# Minibinder variants against a phospholipase/carboxylesterase/thioesterase domain-containing protein

The target was a phospholipase/carboxylesterase/thioesterase domain-containing protein from Alphaproteobacteria.

Target sequence: MATTILTGPRRAPTSGQSPKGLVVSLHGYGSNGDDLISLAPYWDRLLPDVQFSSPNAPTQVPSFGAMYQWFAIESMDPVHLAKGAKEAAPLLEAFLEAEMARFNVTKAQTALVGFSQGTMMALQVGLASKEAYAGILGFSGALVGNPDLASKPPVLLVHGDQDDVVPLAASQMAQQFLSQAGLDARLHVSPRAAHTIAMDGLQLGGAFLARVLKGA

Starting binder: GLEELAAEFLRRARKVFSDDAFVALFAETFRDFIRKHGLEELSDLYALLFTAVMDAHAEMKARERQ

All structures and binding effects described here were predicted by computation, not measured in a laboratory.

## The binder's third helix and its neighbour

The first mutant had methionine in place of Tyr46, on the binder's third helix. The tyrosine had hydrogen-bonded to the backbone of target Leu143 and packed against Leu143, Pro147, Met173 and Phe177. The predicted consequence of the swap was weakened binding. No reliable bound arrangement emerged, perhaps because methionine offers neither the ring nor the hydroxyl.

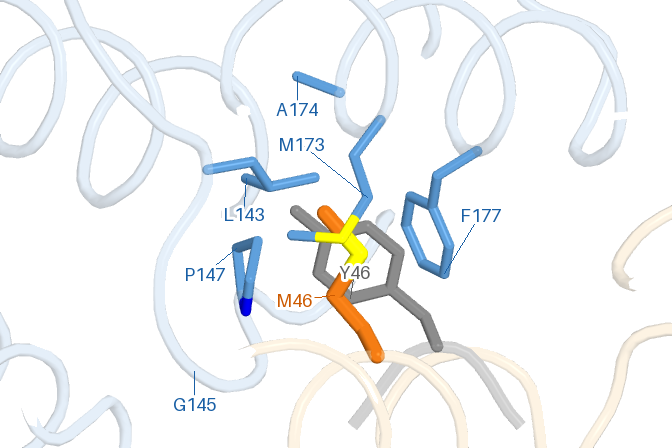
Methionine (orange) in place of binder Tyr46 (gray), with target residues including Leu143, Pro147, Met173 and Phe177 in blue. These views use one predicted model apiece and draw its polar contacts as dashes; only those that persist from model to model count as bonds in the text.

Next came histidine in place of Phe22, a second-helix residue with no lasting target contact. As we read the prediction, this was a non-event for binding, and the swap was not kept. Histidine made no lasting contact either, while gains and losses elsewhere in the interface may have cancelled out.

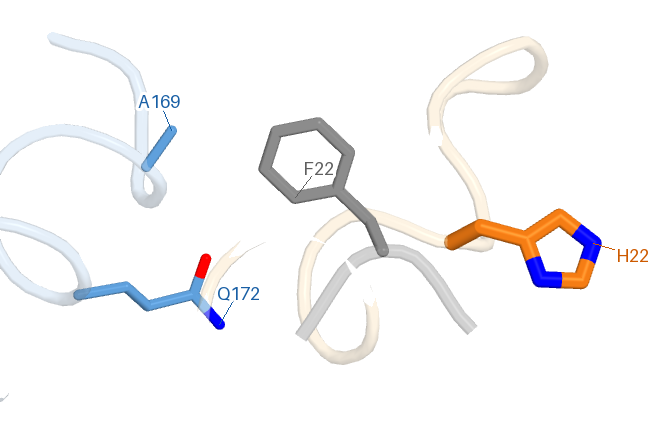
Histidine in place of binder Phe22, with target Ala169 and Gln172.

Leucine in place of Tyr46 changed the binder residue that bonded to target Leu143. This variant was predicted to bind far less strongly than the current lead, still the starting design. It could not be placed on the target with confidence, suggesting that a shorter, branched hydrophobe could not stand in for tyrosine.

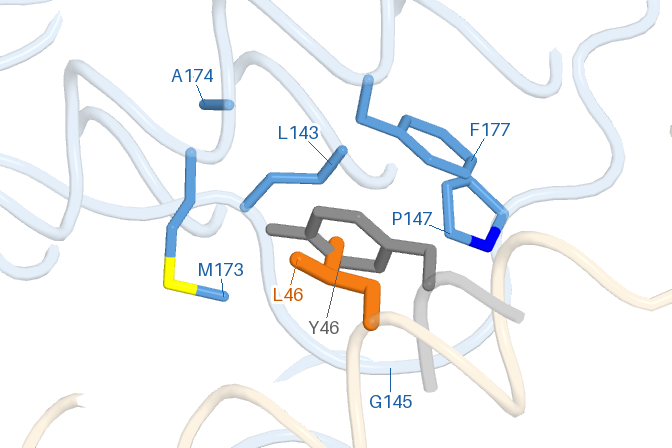
Leucine in place of binder Tyr46, with target Leu143, Pro147, Met173 and Phe177.

Methionine in place of Phe50 replaced a ring that lay against target Pro78 and Met173. The computed consequence was preserved binding, and the current lead stood. Methionine reached the same partners, so this spot seemed to need nonpolar bulk more than aromaticity.

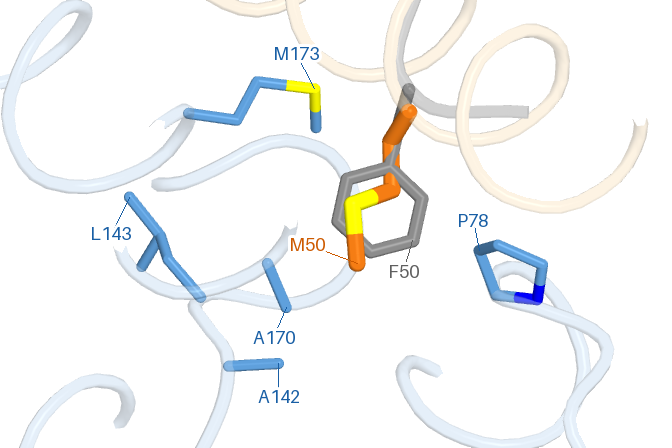
Methionine in place of binder Phe50, with target Pro78, Ala142 and Met173.

A double mutant carried valine in place of Ser43 and phenylalanine in place of Tyr46. The old side chains had hydrogen-bonded to the target backbone at Pro147 and Leu143, respectively. We read the pair as a predicted loss for binding. The complex was left uncertain. Removing both hydroxyls was a plausible cause, though neither swap could be blamed alone.

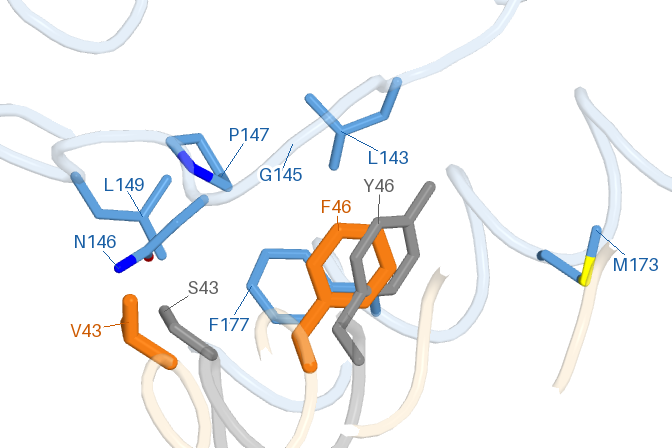
Valine and phenylalanine in place of binder Ser43 and Tyr46, with target Leu143, Asn146, Pro147 and Phe177.

Another paired arginine in place of Phe26 with histidine in place of Met54. Phe26 had touched target Met173 and Gln176, and Met54 had touched target Pro167 and Ala170. The variant was expected to bind much less strongly. It had no dependable placement, possibly because polar groups were costly to bury at one or both sites.

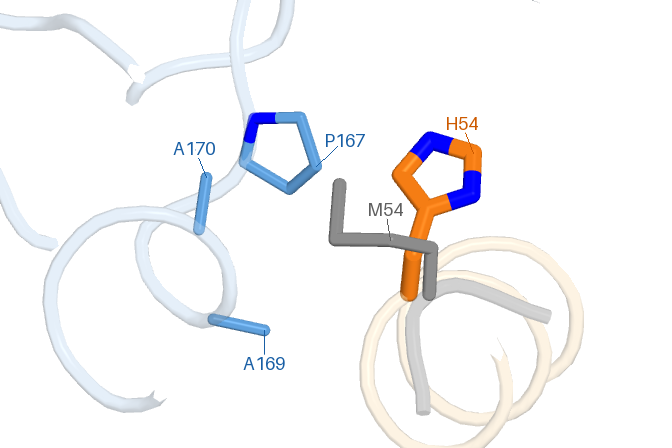
Histidine in place of binder Met54, with the variant overlaid on the earlier design's pose beside target Pro167, Ala169 and Ala170.

## The target helix around Gln176

Leucine in place of Phe30 altered a second-helix residue that rested on target Phe177. The predicted consequence was greatly strengthened binding, and this mutant became the current lead. Leu30 touched target Gln176, Phe177 and Gln180, and the backbones of binder Ala27 and Arg31 gained hydrogen bonds to Gln180, although binder Tyr46 lost touch with target Met173. The smaller side chain may have let the helices settle closer together.

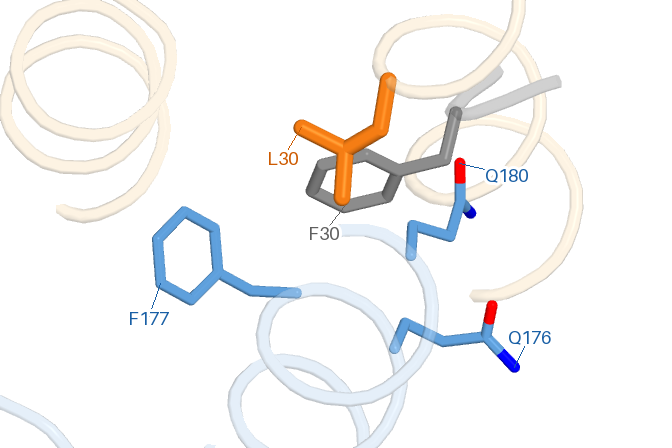
Leucine in place of binder Phe30, with target Gln176, Phe177 and Gln180.

On that background came serine in place of Ala27, which had touched target Gln176 and bonded through its backbone to Gln180. In our view the swap was neutral for predicted binding, and it was not retained. Serine kept those contacts and added hydrogen bonds to both glutamines, perhaps only repaying the cost of displacing water.

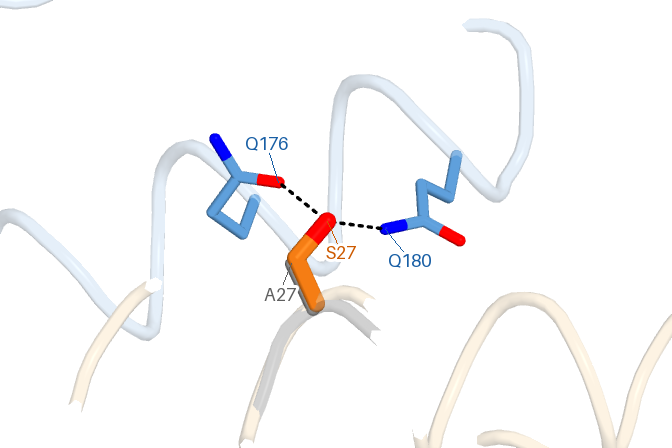
Serine in place of binder Ala27, with target Gln176 and Gln180.

## The target loop from Leu143 to Pro147

Serine in place of Tyr46 shortened a side chain that now bonded to target Leu143 and lay against Leu143, Pro147 and Phe177. The variant was predicted to bind far less strongly. Ser46 touched only Phe177, while binder Ser43 and Asp44 lost their hydrogen bonds to the target loop. A hydroxyl was apparently of little use without the ring's reach and bulk.

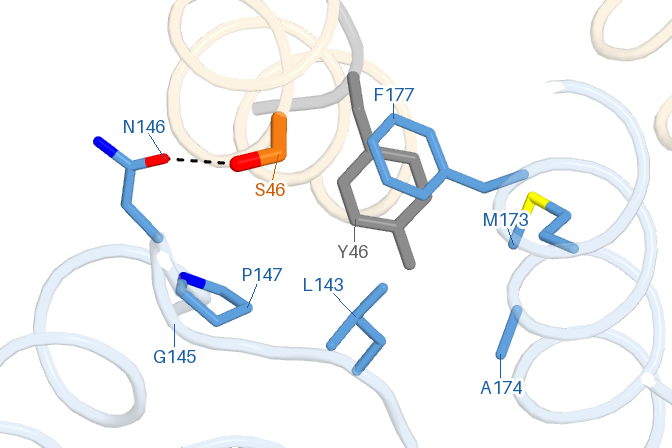
Serine in place of binder Tyr46, with target Leu143, Asn146, Pro147 and Phe177.

Tyrosine in place of Ser43 enlarged a residue that touched target Asn146 and Pro147 and bonded to the Pro147 backbone. The modelled consequence was weakened binding. Tyr43 bonded to the target backbone at Val144, Gly145 and Asn146 and reached Phe177. Despite further gains nearby, binder Leu42, Asp44 and Tyr46 lost their links to target Ala181, Asn146 and Pro147, respectively, so the ring may have unsettled its neighbours.

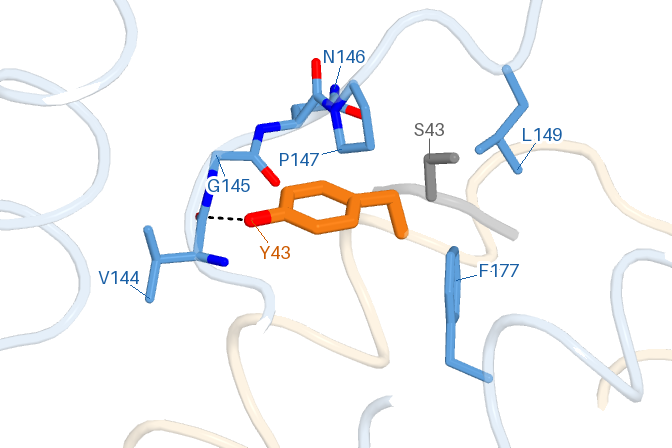
Tyrosine in place of binder Ser43, with target Val144, Gly145, Asn146 and Pro147.

## The edge around target Gln180

Lysine in place of Leu39 changed a binder loop residue that only grazed target Gln180 and Ala181. We saw it as a non-event for computed binding, and leucine stayed. Lysine bonded to the Gln180 backbone and leaned on Ala181, and binder Tyr46 regained target Met173. These added contacts did not explain the flat result.

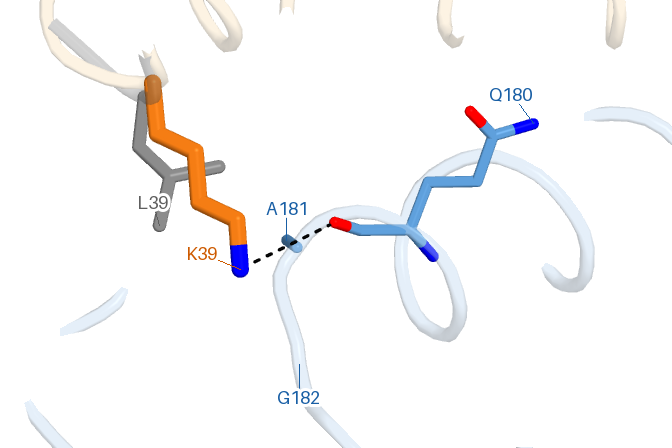
Lysine in place of binder Leu39, with target Gln180, Ala181 and Gly182.

Valine in place of Leu30 came with asparagine in place of Ile34. Both old residues had touched target Gln180, and Leu30 also met Gln176 and Phe177. This variant was expected to bind far more weakly. No trustworthy complex resulted. Valine's shorter reach, asparagine's polarity or both may have undone the packing.

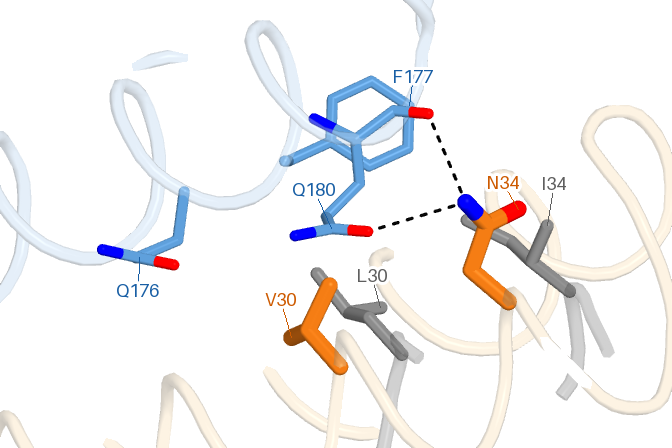
Valine and asparagine in place of binder Leu30 and Ile34, with target Gln176, Phe177 and Gln180.

## In and around the binder's contact helices

Glycine in place of Phe17 removed a binder loop side chain that had no persistent target contact. The predicted consequence was strengthened binding, and the swap joined Leu30 in the current lead. Gly17 also stayed clear of the target, while binder Tyr46 recovered its contact with target Met173. A more flexible loop might have let the helices adjust, but the contacts gave no direct explanation.

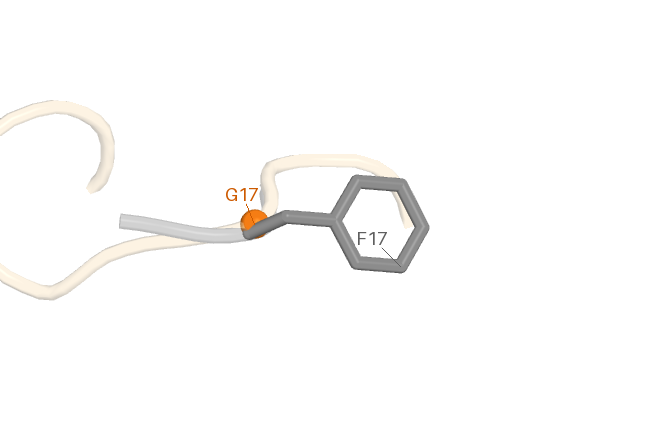
Glycine in place of binder Phe17, with no target residue near enough to draw.

Alanine in place of Ser43 revisited the residue that touched target Asn146 and bonded to the Pro147 backbone. As we read it, this was a loss for predicted binding. Alanine retained only packing against Pro147, which suggested that the serine hydroxyl mattered as well as its small size.

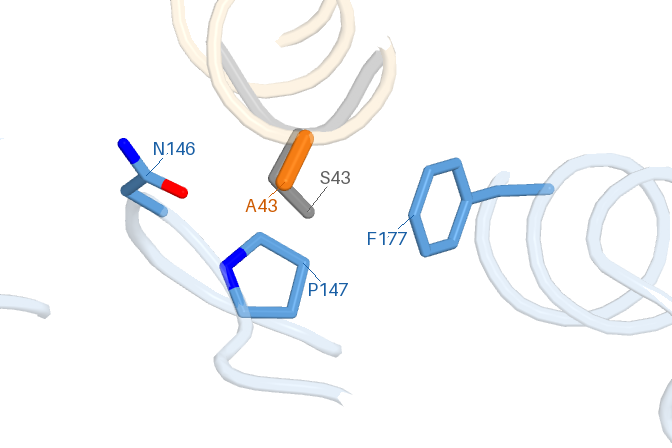
Alanine in place of binder Ser43, with target Asn146, Pro147 and Phe177.

Leucine in place of Phe22 was combined with glutamate in place of Arg31. Phe22 had no stable target contact, whereas Arg31 lay against target Gln180 and bonded to it through its own backbone. The variant was predicted to bind far more strongly, and both swaps entered the current lead. Leu22 still lacked a steady partner, and Glu31 kept only the backbone bond. Binder Val23 and Phe50 newly reached target Ala169 and Ala142, respectively. That hinted at an improved overall fit, but neither swap could be credited alone.

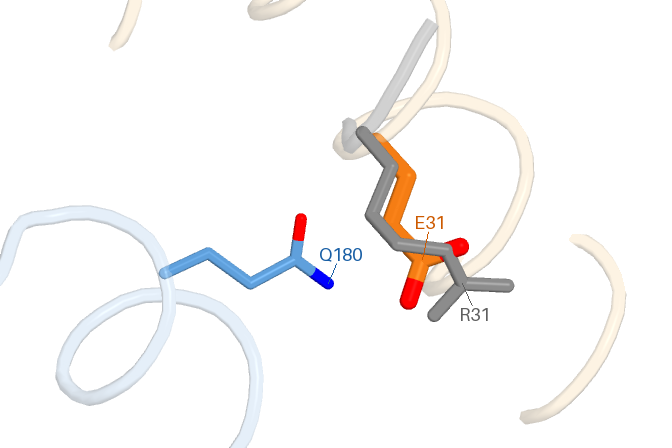
Glutamate in place of binder Arg31, with target Gln180.

Leucine in place of Ala27 was paired with glutamate in place of Leu42. Ala27 had touched target Gln176 and bonded to Gln180, while Leu42 had rested on target Phe177 and Ala181. The computed consequence was greatly weakened binding. Leu27 kept only Gln176 and Glu42 only Phe177. The binder's backbone bonds to Gln180 disappeared, although binder Glu31 bonded to it by its side chain. Crowding at position 27, a charge beside nonpolar residues, or both could have been responsible.

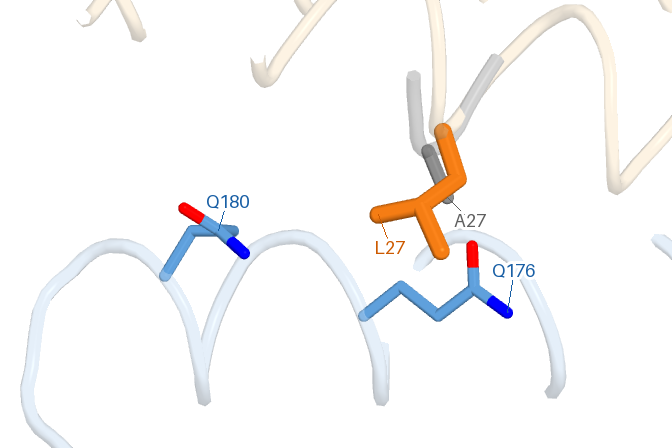
Leucine in place of binder Ala27, with target Gln176 and Gln180.

## The whole interface

The best design carried glycine in place of Phe17, leucine in place of both Phe22 and Phe30, and glutamate in place of Arg31. It was predicted to bind far better than the starting design, with a confidently modelled interface.

Final binder: GLEELAAEFLRRARKVGSDDALVALFAETLEDFIRKHGLEELSDLYALLFTAVMDAHAEMKARERQ

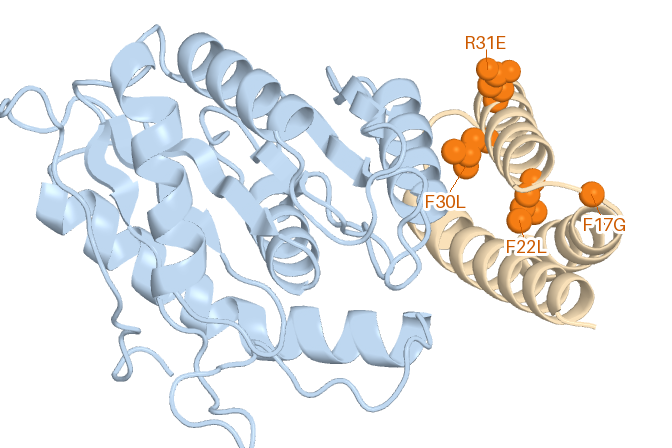
The whole final complex, with the target pale blue, the binder pale orange and side chains that differ from the start as orange spheres.

Against the target's Leu143 to Pro147 loop, the predictions favored tyrosine at binder position 46 and serine at 43, each offering a hydroxyl to the target backbone. Against the target helix bearing Met173, Phe177 and Gln180, they favored leucine over phenylalanine at 30 and accepted phenylalanine or methionine at 50. Paired swaps suggested, less firmly, keeping binder position 27 small and positions 26, 34, 42 and 54 hydrophobic. Binder Gly17, and Leu22 together with Glu31, were also favored, apparently for indirect reasons. The changes to avoid, by these predictions, were replacing Tyr46, making Ser43 bulky or removing its hydroxyl, and putting polar or charged groups into the binder's hydrophobic face.